# Substitutions in an antibody Fv against a RelE/ParE family toxin

The target was a type II toxin-antitoxin system RelE/ParE family toxin: MFNVITHPAALNELIELPDNLRGRMARLIERLEQEGNKMKMPHSRVIGGGLFELRVGDKNIARTLYAYATGNEIYLLHAFVKKTQKTPTKAIEIARMRLKEMK

The starting Fv, with its heavy chain (HC) and light chain (LC) each numbered sequentially: VH: QITLKESGPTLVKPTQTLTLTCTFSGFSLSPRFKSASWIRQPPGKALEWLASIFLYDIKFYNPSLKSRLTVTKDTSKNQVVLTMTNMDPVDTATYYCARLVGEDGSYWGQGTLVTVSS VL: DIQMTQSPSSLSTSVGDRVTITCRASQDISNYLAWYQQKPGKAPKLLIYDADKLQSGVASRFSGSGSGTDFTFTISSLQPEDVATYFCQQGLTIADTFGQGTKLEIK

Structure prediction before any mutation:
């Protein structure tokens, strides 16, 4: 069981997701809280450098980048919509910057 | 052990407003990532989703019933509340609160039968 | 929105028989499908999630398969305690949609 802590900017991004993606992402975040590192593809993917990605949909999709902290904490760092399967380098940079801010 | 329990009236007159409360035990709604759903089942019929409340008070309602439904969360009491206006005999059903999340399974309350009649 | 069509609506068979129930979604739902068992007067019990994953504490005679639009639930060898109504639920969208149910009885 993990405790999910959301970066303030990521919170705004989650709230601004389109309704269908927002609900699906919210449900997946609750699964992450229960499952943690047991969550695998297609729902979660390893990005590298301590970052992970929650995945909603397969074409017009939403992603939330997250990282594990000390203890049983998970930081939600950046939520966005993308049109491809590849995570943009810019999104990774944003997530890493926000991770430093939460430490 | 996580449990959910529905409470509220079991008999309601047509046109009245139904208020049902779901009380959670064994975990806290204080962490913002705890969702809850309200689902009903008329006798002998299929389950019908009514409403869900998610993190940050994000709410969703069954479109056919949206004008009659309100769902709220009171984290200090560990409760989720459903209000349904203008009740009609066709709304007679067992009402459940539930969490429909993850591999650890769904958590359903025992349900409460609400009968709408004169 | 997404409709779930379940078949058959009822089934009567013998202890030890293989039971097969199907569910079809009106659009592609990937693997976002769950199977529930409901006994009279009780809340639904989750048996299968993500189309084919057995819930913890559920007997291994229960299984699920499929993806996309066509899904199958199987009881490999029916037991007396399996008399119940079974239904599917799609979890792709926030508006959870349930199949109408299959009432399972023993001859």
């Amino acid at each position: 069981m993990f405790n999910v802590i959301t970066h303030p900017a990521a919170l705004n991004e989650l709230i601004e997701l389109p309704d269908n993606l927002r609900g699906r992402m919210a449900r997946l975040i609750e699964r992450l809280e229960q499952e943690g590192n047991k969550m695998k593809m297609p729902h979660s993917r390893v990005i590298g450098g301590g970052l992970f990605e929650l995945r909603v949909g397969d074409k017009n999709i939403a992603r939330t980048l997250y990282a594990y902290a000390t203890g049983n904490e998970i930081y939600l760092l950046h939520a966005f919509v993308k049109k491809t399967q590849k995570t943009p380098t810019k999104a990774i940079e944003i997530a890493r910057m926000r991770l430093k801010e939460m430490k | 052990q996580i449990t959910l329990k529905e409470s509220g009236p079991t008999l309601v007159k047509p046109t009245q407003t139904l208020t049902l409360t779901c009380t959670f035990s064994g975990f806290s709604l204080s962490p913002r990532f705890k969702s809850a759903s309200w689902i009903r089942q008329p006798p002998g019929k299929a389950l019908e989703w009514l409403a869900s409340i998610f993190l940050y008070d994000i709410k969703f309602y069954n479109p056919s019933l949206k004008s009659r439904l309100t769902v709220t969360k009171d984290t200090s009491k560990n409760q989720v509340v459903l209000t349904m206006t203008n009740m009609d005999p066709v709304d007679t059903a067992t009402y459940y609160c539930a969490r429909l999340v993850g591999e650890d399974g769904s958590y359903w309350g025992q349900g409460t039968l609400v009968t709408v009649s004169s | 929105d997404i409709q779930m069509t379940q078949s058959p609506s009822s089934l009567s068979t013998s202890v030890g028989d293989r039971v097969t129930i199907t569910c079809r979604a009106s659009q592609d739902i990937s693997n976002y499908l769950a199977w529930y068992q409901q006994k009279p007067g009780k809340a639904p019990k989750l048996l299968i999630y993500d189309a084919d994953k057995l819930q913890s504490g559920v007997a291994s005679r229960f299984s699920g398969s499929g993806s996309g639009t066509d899904f199958t639930f199987t009881i490999s060898s029916l037991q007396p305690e399996d008399v119940a109504t079974y239904f599917c639920q799609q979890g792709l969208t926030i508006a959870d949609t349930f199949g109408q149910g299959t009432k399972l009885e023993i001859k």

All structures and binding outcomes here were predicted computationally, and none was measured.

1. In this model, HC Y56F appeared to leave the binder no better or worse at binding the target. The tyrosine had hydrogen-bonded to target T6 and rested against L11. Phenylalanine lost the bond but packed against both residues, suggesting that the hydroxyl was dispensable. The starting design remained the reference, the best design so far and the basis for the next step.

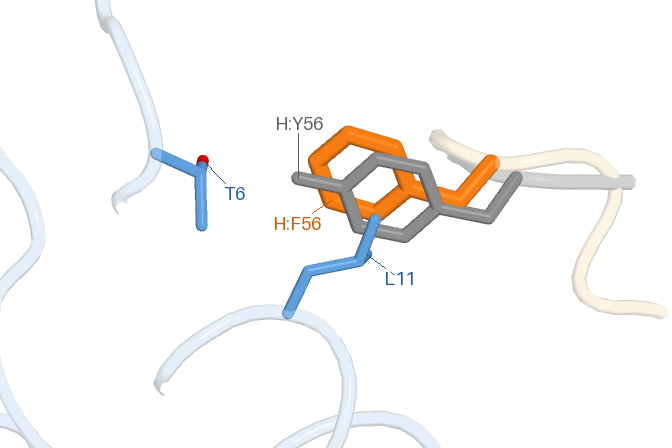
HC Y56F is shown with target T6 and L11, with the old side chain gray, the new one orange and target residues blue. The close-ups each come from a single predicted structure, whose polar contacts are dashed; the text goes by what most predictions agree on, which may be fewer bonds.

2. The predicted outcome of HC F33G for engagement of the target was essentially no change. The ring had only grazed target E30, as did glycine, so there was probably little to lose. Elsewhere, a hydrogen bond formed to target Q34 and the one to T6 disappeared. The substitution was not kept.

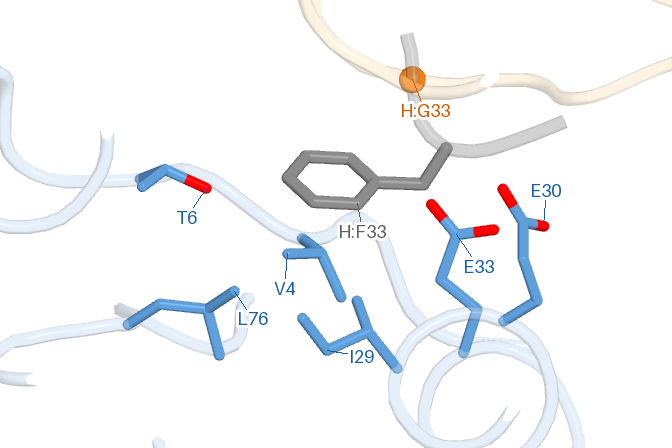
HC F33G is shown with nearby target residues, including I29, E30 and E33.

3. In the variant combining HC S35N and LC T93K, the predicted interaction was weakened. HC S35 had hydrogen-bonded to target E30 through both backbone and side chain, while LC T93 lay at the edge of target R24 and R27. Disturbing those bonds or placing lysine near arginines could have hurt, but the variant could not be placed reliably on the target, and the cause stayed unresolved. Both substitutions were dropped.

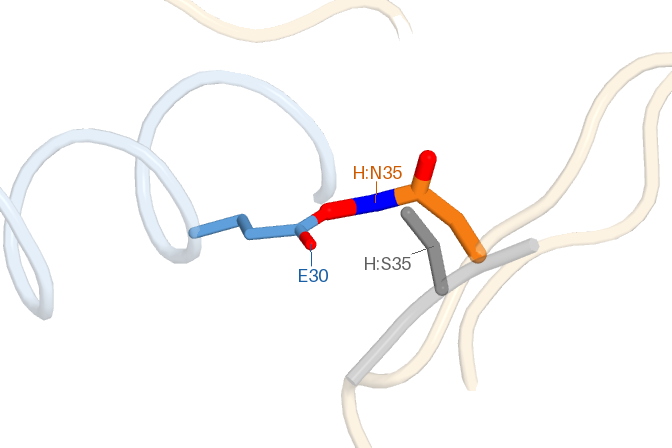
HC S35N is shown with target E30.

4. HC V101A appeared to leave modelled binding about where it was. Valine had packed against target E30 and R31, whereas the smaller alanine only brushed R27, R31 and Q34. That packing seemed to contribute little, and the reference stood.

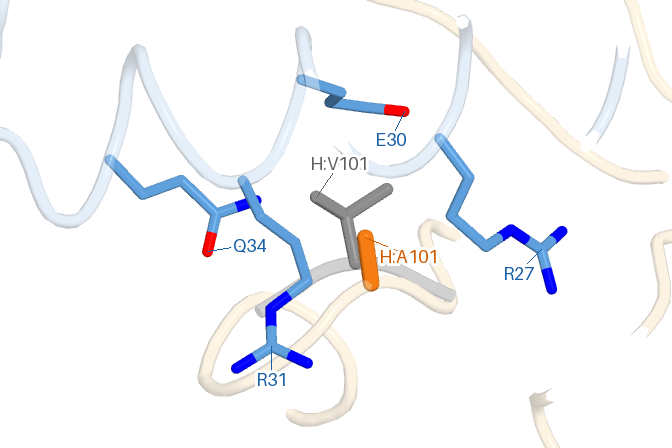
HC V101A is shown with target R27, E30, R31 and Q34.

5. The computed outcome of HC G102P with LC T93D was an improvement in engagement. Both original residues had made only glancing contacts. Proline now packed against target R31 and may have stiffened CDR-H3, while aspartate formed a salt bridge with the positively charged target R24. Either could explain the gain, and both entered the new reference.

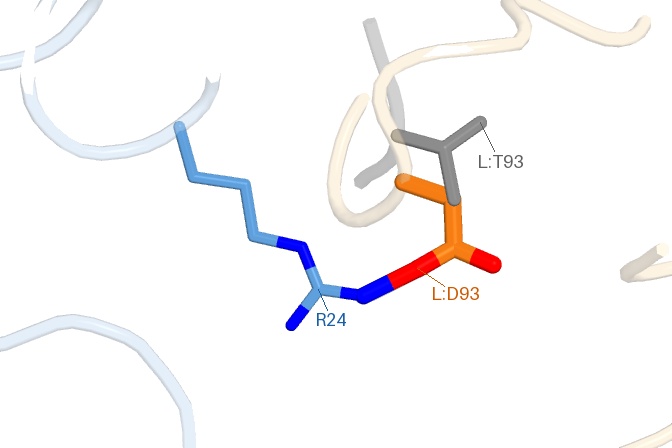
LC T93D is shown with target R24.

6. In the LC Y32D variant, the modelled interaction was weakened. Tyrosine had packed against target H43 and hydrogen-bonded to both H43 and the backbone of R55. Aspartate made no lasting contact, probably because it lacked the ring's reach and surface. The salt bridge from LC D93 to target R24 also disappeared, and tyrosine was retained.

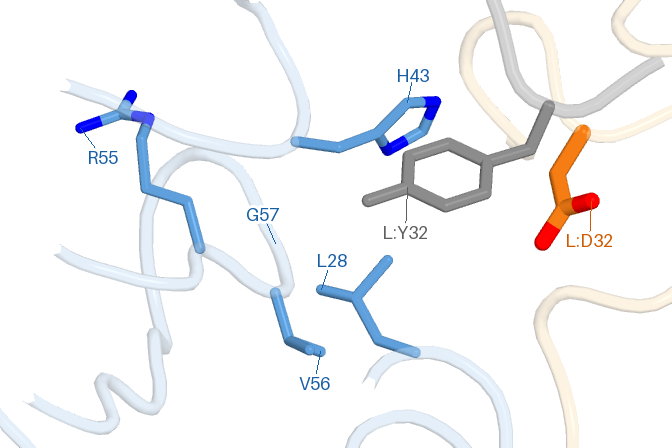
LC Y32D is shown with target L28, H43, R55, V56 and G57.

7. In this model, HC F33R made binding neither better nor worse. Arginine exchanged a faint contact with target E30 for a hydrogen bond to N3. Since phenylalanine, glycine and arginine all fared similarly, the position seemed permissive. The reference was unchanged.

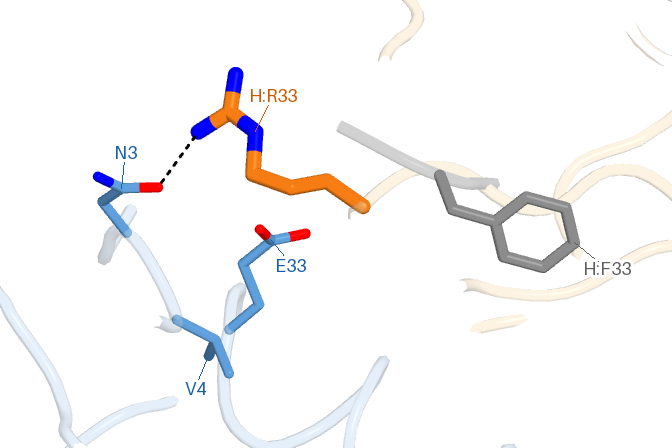
HC F33R is shown with target N3, V4 and E33.

8. The predicted outcome of LC Y32I with LC D93I was a large loss of engagement. The variant had no dependable pose from which to read contacts. Isoleucine side chains could supply neither the tyrosine's hydrogen bonds to target H43 and R55 nor the aspartate's salt bridge to R24, so either substitution may have contributed. Neither was kept.

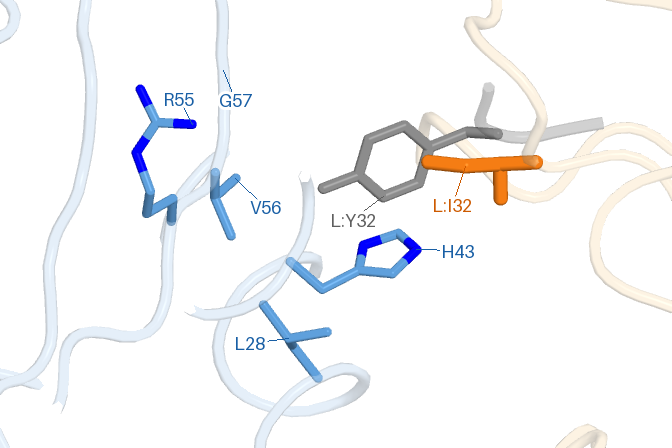
LC Y32I is shown with nearby target residues, including H43 and R55.

9. In the LC I94L variant, the computed interaction was preserved. Packing moved from target G23 to A26 on the same helix, where small residues plausibly left room for either hydrophobic isomer. Target R24 lost its salt bridge with LC D93 but gained a hydrogen bond from LC Q27. The reference kept isoleucine.

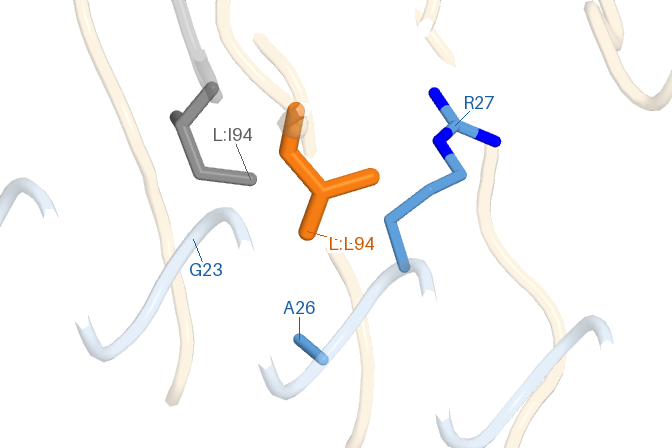
LC I94L is shown with target G23, A26 and R27, with the old binder laid onto the new pose.

10. LC Y49W with LC I94Y appeared to leave predicted binding much the same. At framework position LC 49, either ring only skimmed target R31. At LC 94, tyrosine replaced packing against target G23 with packing against N20 and a backbone hydrogen bond to R27, suggesting room for a larger residue. The pair was not carried forward.

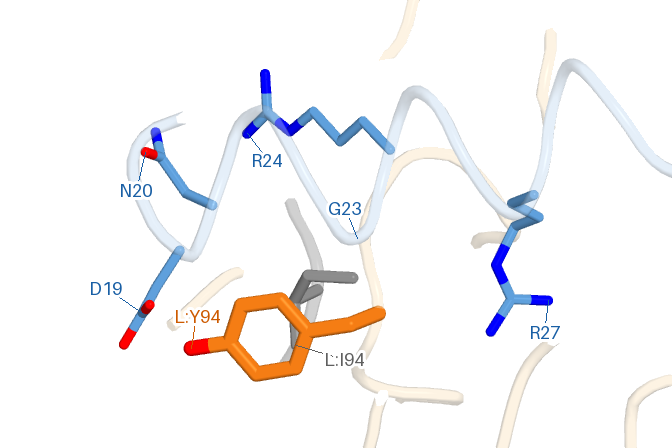
LC I94Y is shown with target D19, N20, G23, R24 and R27.

11. The modelled outcome of LC A95R for engagement was a large improvement. Alanine had made no stable contact, and arginine only just reached target D19 and N20, so direct contacts did not explain the size of the gain. The binder shifted, however. HC R32 gained a salt bridge with target E73, and HC F54 moved from target R27 to I29 and E30. HC S35 lost its backbone bond to target E30, and HC I58 left target R22. The new fit, perhaps helped by attraction to the acidic target D19, may have been responsible. This variant became the reference.

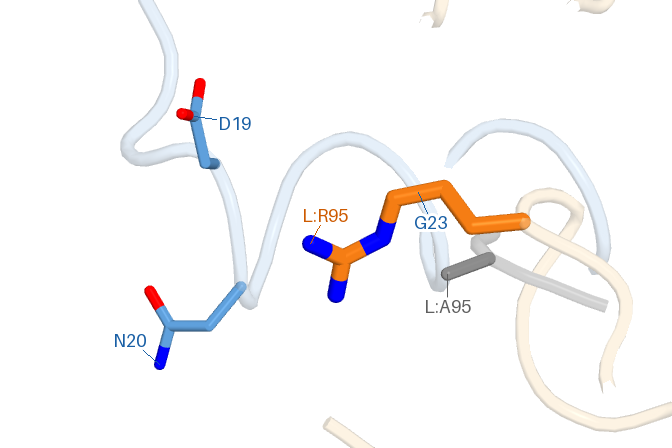
LC A95R is shown with target D19, N20 and G23, with the old binder laid onto the new pose.

12. In the LC I94S variant, the predicted interaction was greatly weakened. In the reference, isoleucine lay across target G23, A26 and R27 and shared a backbone-to-backbone hydrogen bond with G23. Serine kept only the packing against G23. The pose also shifted, breaking the salt bridge from HC R32 to target E73. Given the earlier tolerance of leucine and tyrosine, the position seemed to need nonpolar bulk. Isoleucine stayed.

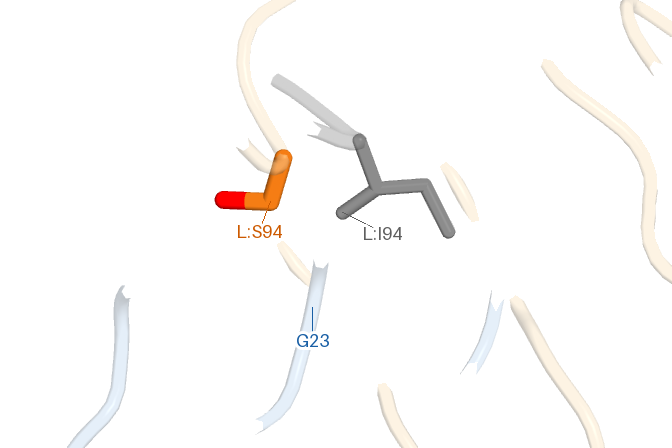
LC I94S is shown with target G23, with the old binder laid onto the new pose.

13. In this model, HC R32T with HC I58M left binding about the same. Threonine gave up the salt bridge to target E73 and only grazed N3 and V4. Methionine still covered the hydrophobic target residues L14 and I15 but traded L11 for R22. Unless methionine compensated for it, that salt bridge mattered little. Neither substitution was adopted.

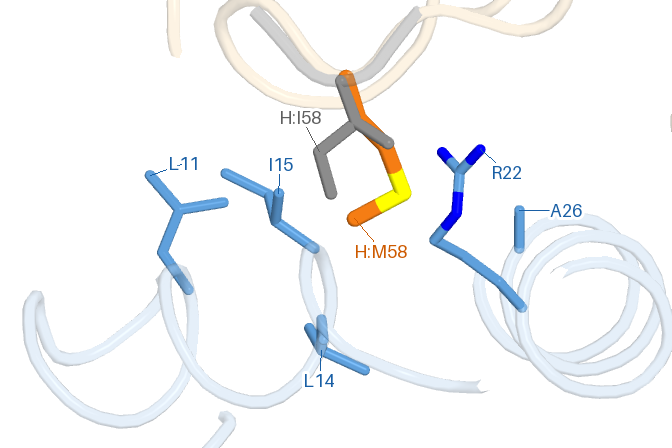
HC I58M is shown with target L11, L14, I15, R22 and A26.

14. The computed outcome of LC D93Q was a large loss of engagement. Aspartate had nestled against target G23 and R24, although without a salt bridge in this reference. The longer, neutral glutamine made only marginal contact with target N20, R24 and R27. The binder shifted, and HC F54 came off target I29 and E30. A short, acidic side chain apparently suited this arginine-rich surface, and aspartate was retained.

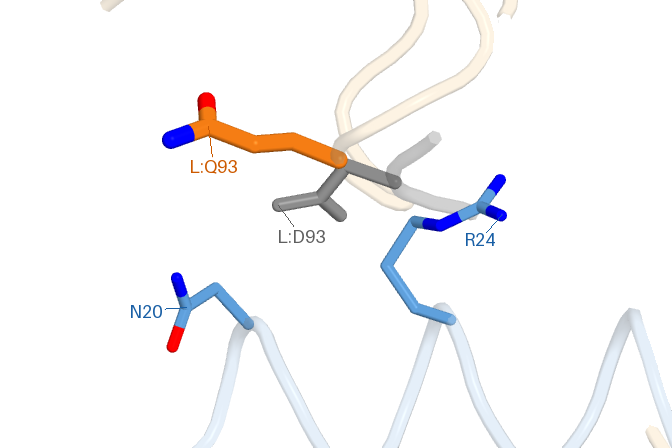
LC D93Q is shown with target N20 and R24, with the old binder laid onto the new pose.

15. In the variant carrying HC F54S and LC D93S, the modelled interaction was weakened. The phenylalanine had covered target A26, I29 and E30, whereas its replacement made no persistent contact. LC S93 still packed against target R24 but no longer against G23. Losing the ring, the charge or both could have caused the decline, and the reference stood.

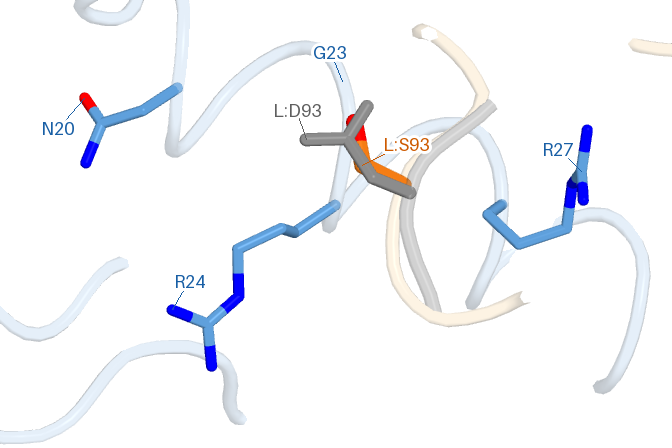
LC D93S is shown with target N20, G23, R24 and R27.

16. In this model, LC G91Q appeared to leave the binder better at binding the target. Glutamine, like glycine, only brushed target R27 and R31, so its own contacts offered no explanation. The benefit may have been indirect: HC V101 and HC P102 gained packing against target E30, and HC K34 gained a hydrogen bond to target N3, although bonds to T6 and R24 were lost. The substitution was kept.

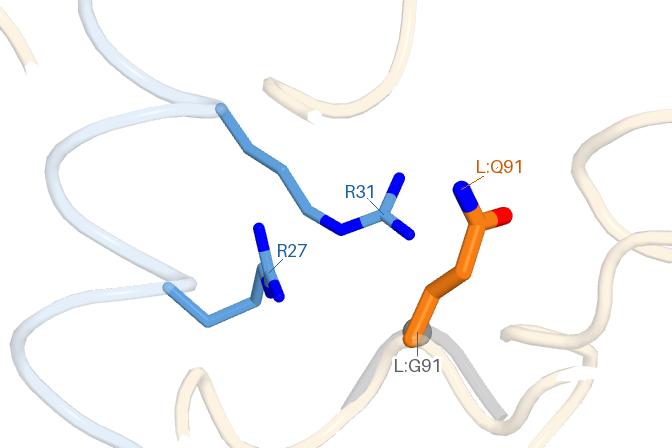
LC G91Q is shown with target R27 and R31.

The best design carried HC G102P, LC G91Q, LC T93D and LC A95R, and was predicted to bind far better than the starting Fv: VH: QITLKESGPTLVKPTQTLTLTCTFSGFSLSPRFKSASWIRQPPGKALEWLASIFLYDIKFYNPSLKSRLTVTKDTSKNQVVLTMTNMDPVDTATYYCARLVPEDGSYWGQGTLVTVSS VL: DIQMTQSPSSLSTSVGDRVTITCRASQDISNYLAWYQQKPGKAPKLLIYDADKLQSGVASRFSGSGSGTDFTFTISSLQPEDVATYFCQQQLDIRDTFGQGTKLEIK

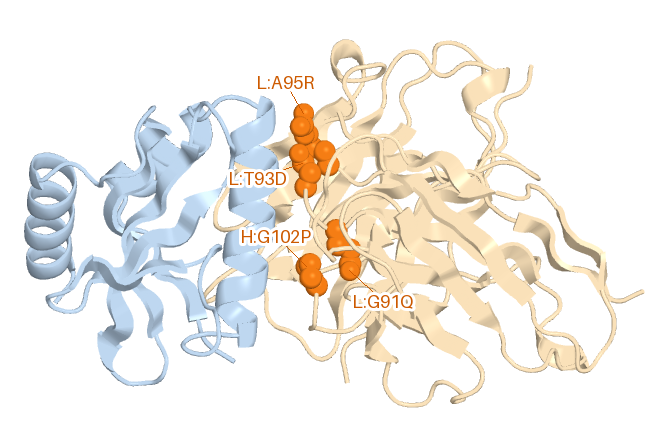
The final complex is shown with the target pale blue, the binder pale orange and the side chains that differ from the start as orange spheres.

The predictions favored a binder that covered the target helix from R22 to E35, matching nonpolar side chains to its small residues and opposite charges to its charged ones. LC I94, HC F54 and HC F60 supplied bulk around target G23 and A26, while HC Y56 and HC I58 covered the neighbouring patch around target L11. LC D93 sat against target R24, and salt bridges joined LC D96 to target R27, LC D50 and HC E103 to target R31, and HC K34 to target E33. Those bridges were not tested by substitution. LC Y32 offered target H43 a ring and a hydrogen bond, and the small, polar HC S35 bonded to target E30.

The predictions also favored arginine at LC 95 and glutamine at LC 91, despite their slight contacts, and proline at HC 102 as part of a pair. They argued against serine at LC 94, glutamine at LC 93 and aspartate at LC 32, and less certainly against replacing HC S35 or HC F54, which changed only alongside LC 93. Varying HC 33, trimming HC V101 or removing the HC Y56 hydroxyl made little predicted difference.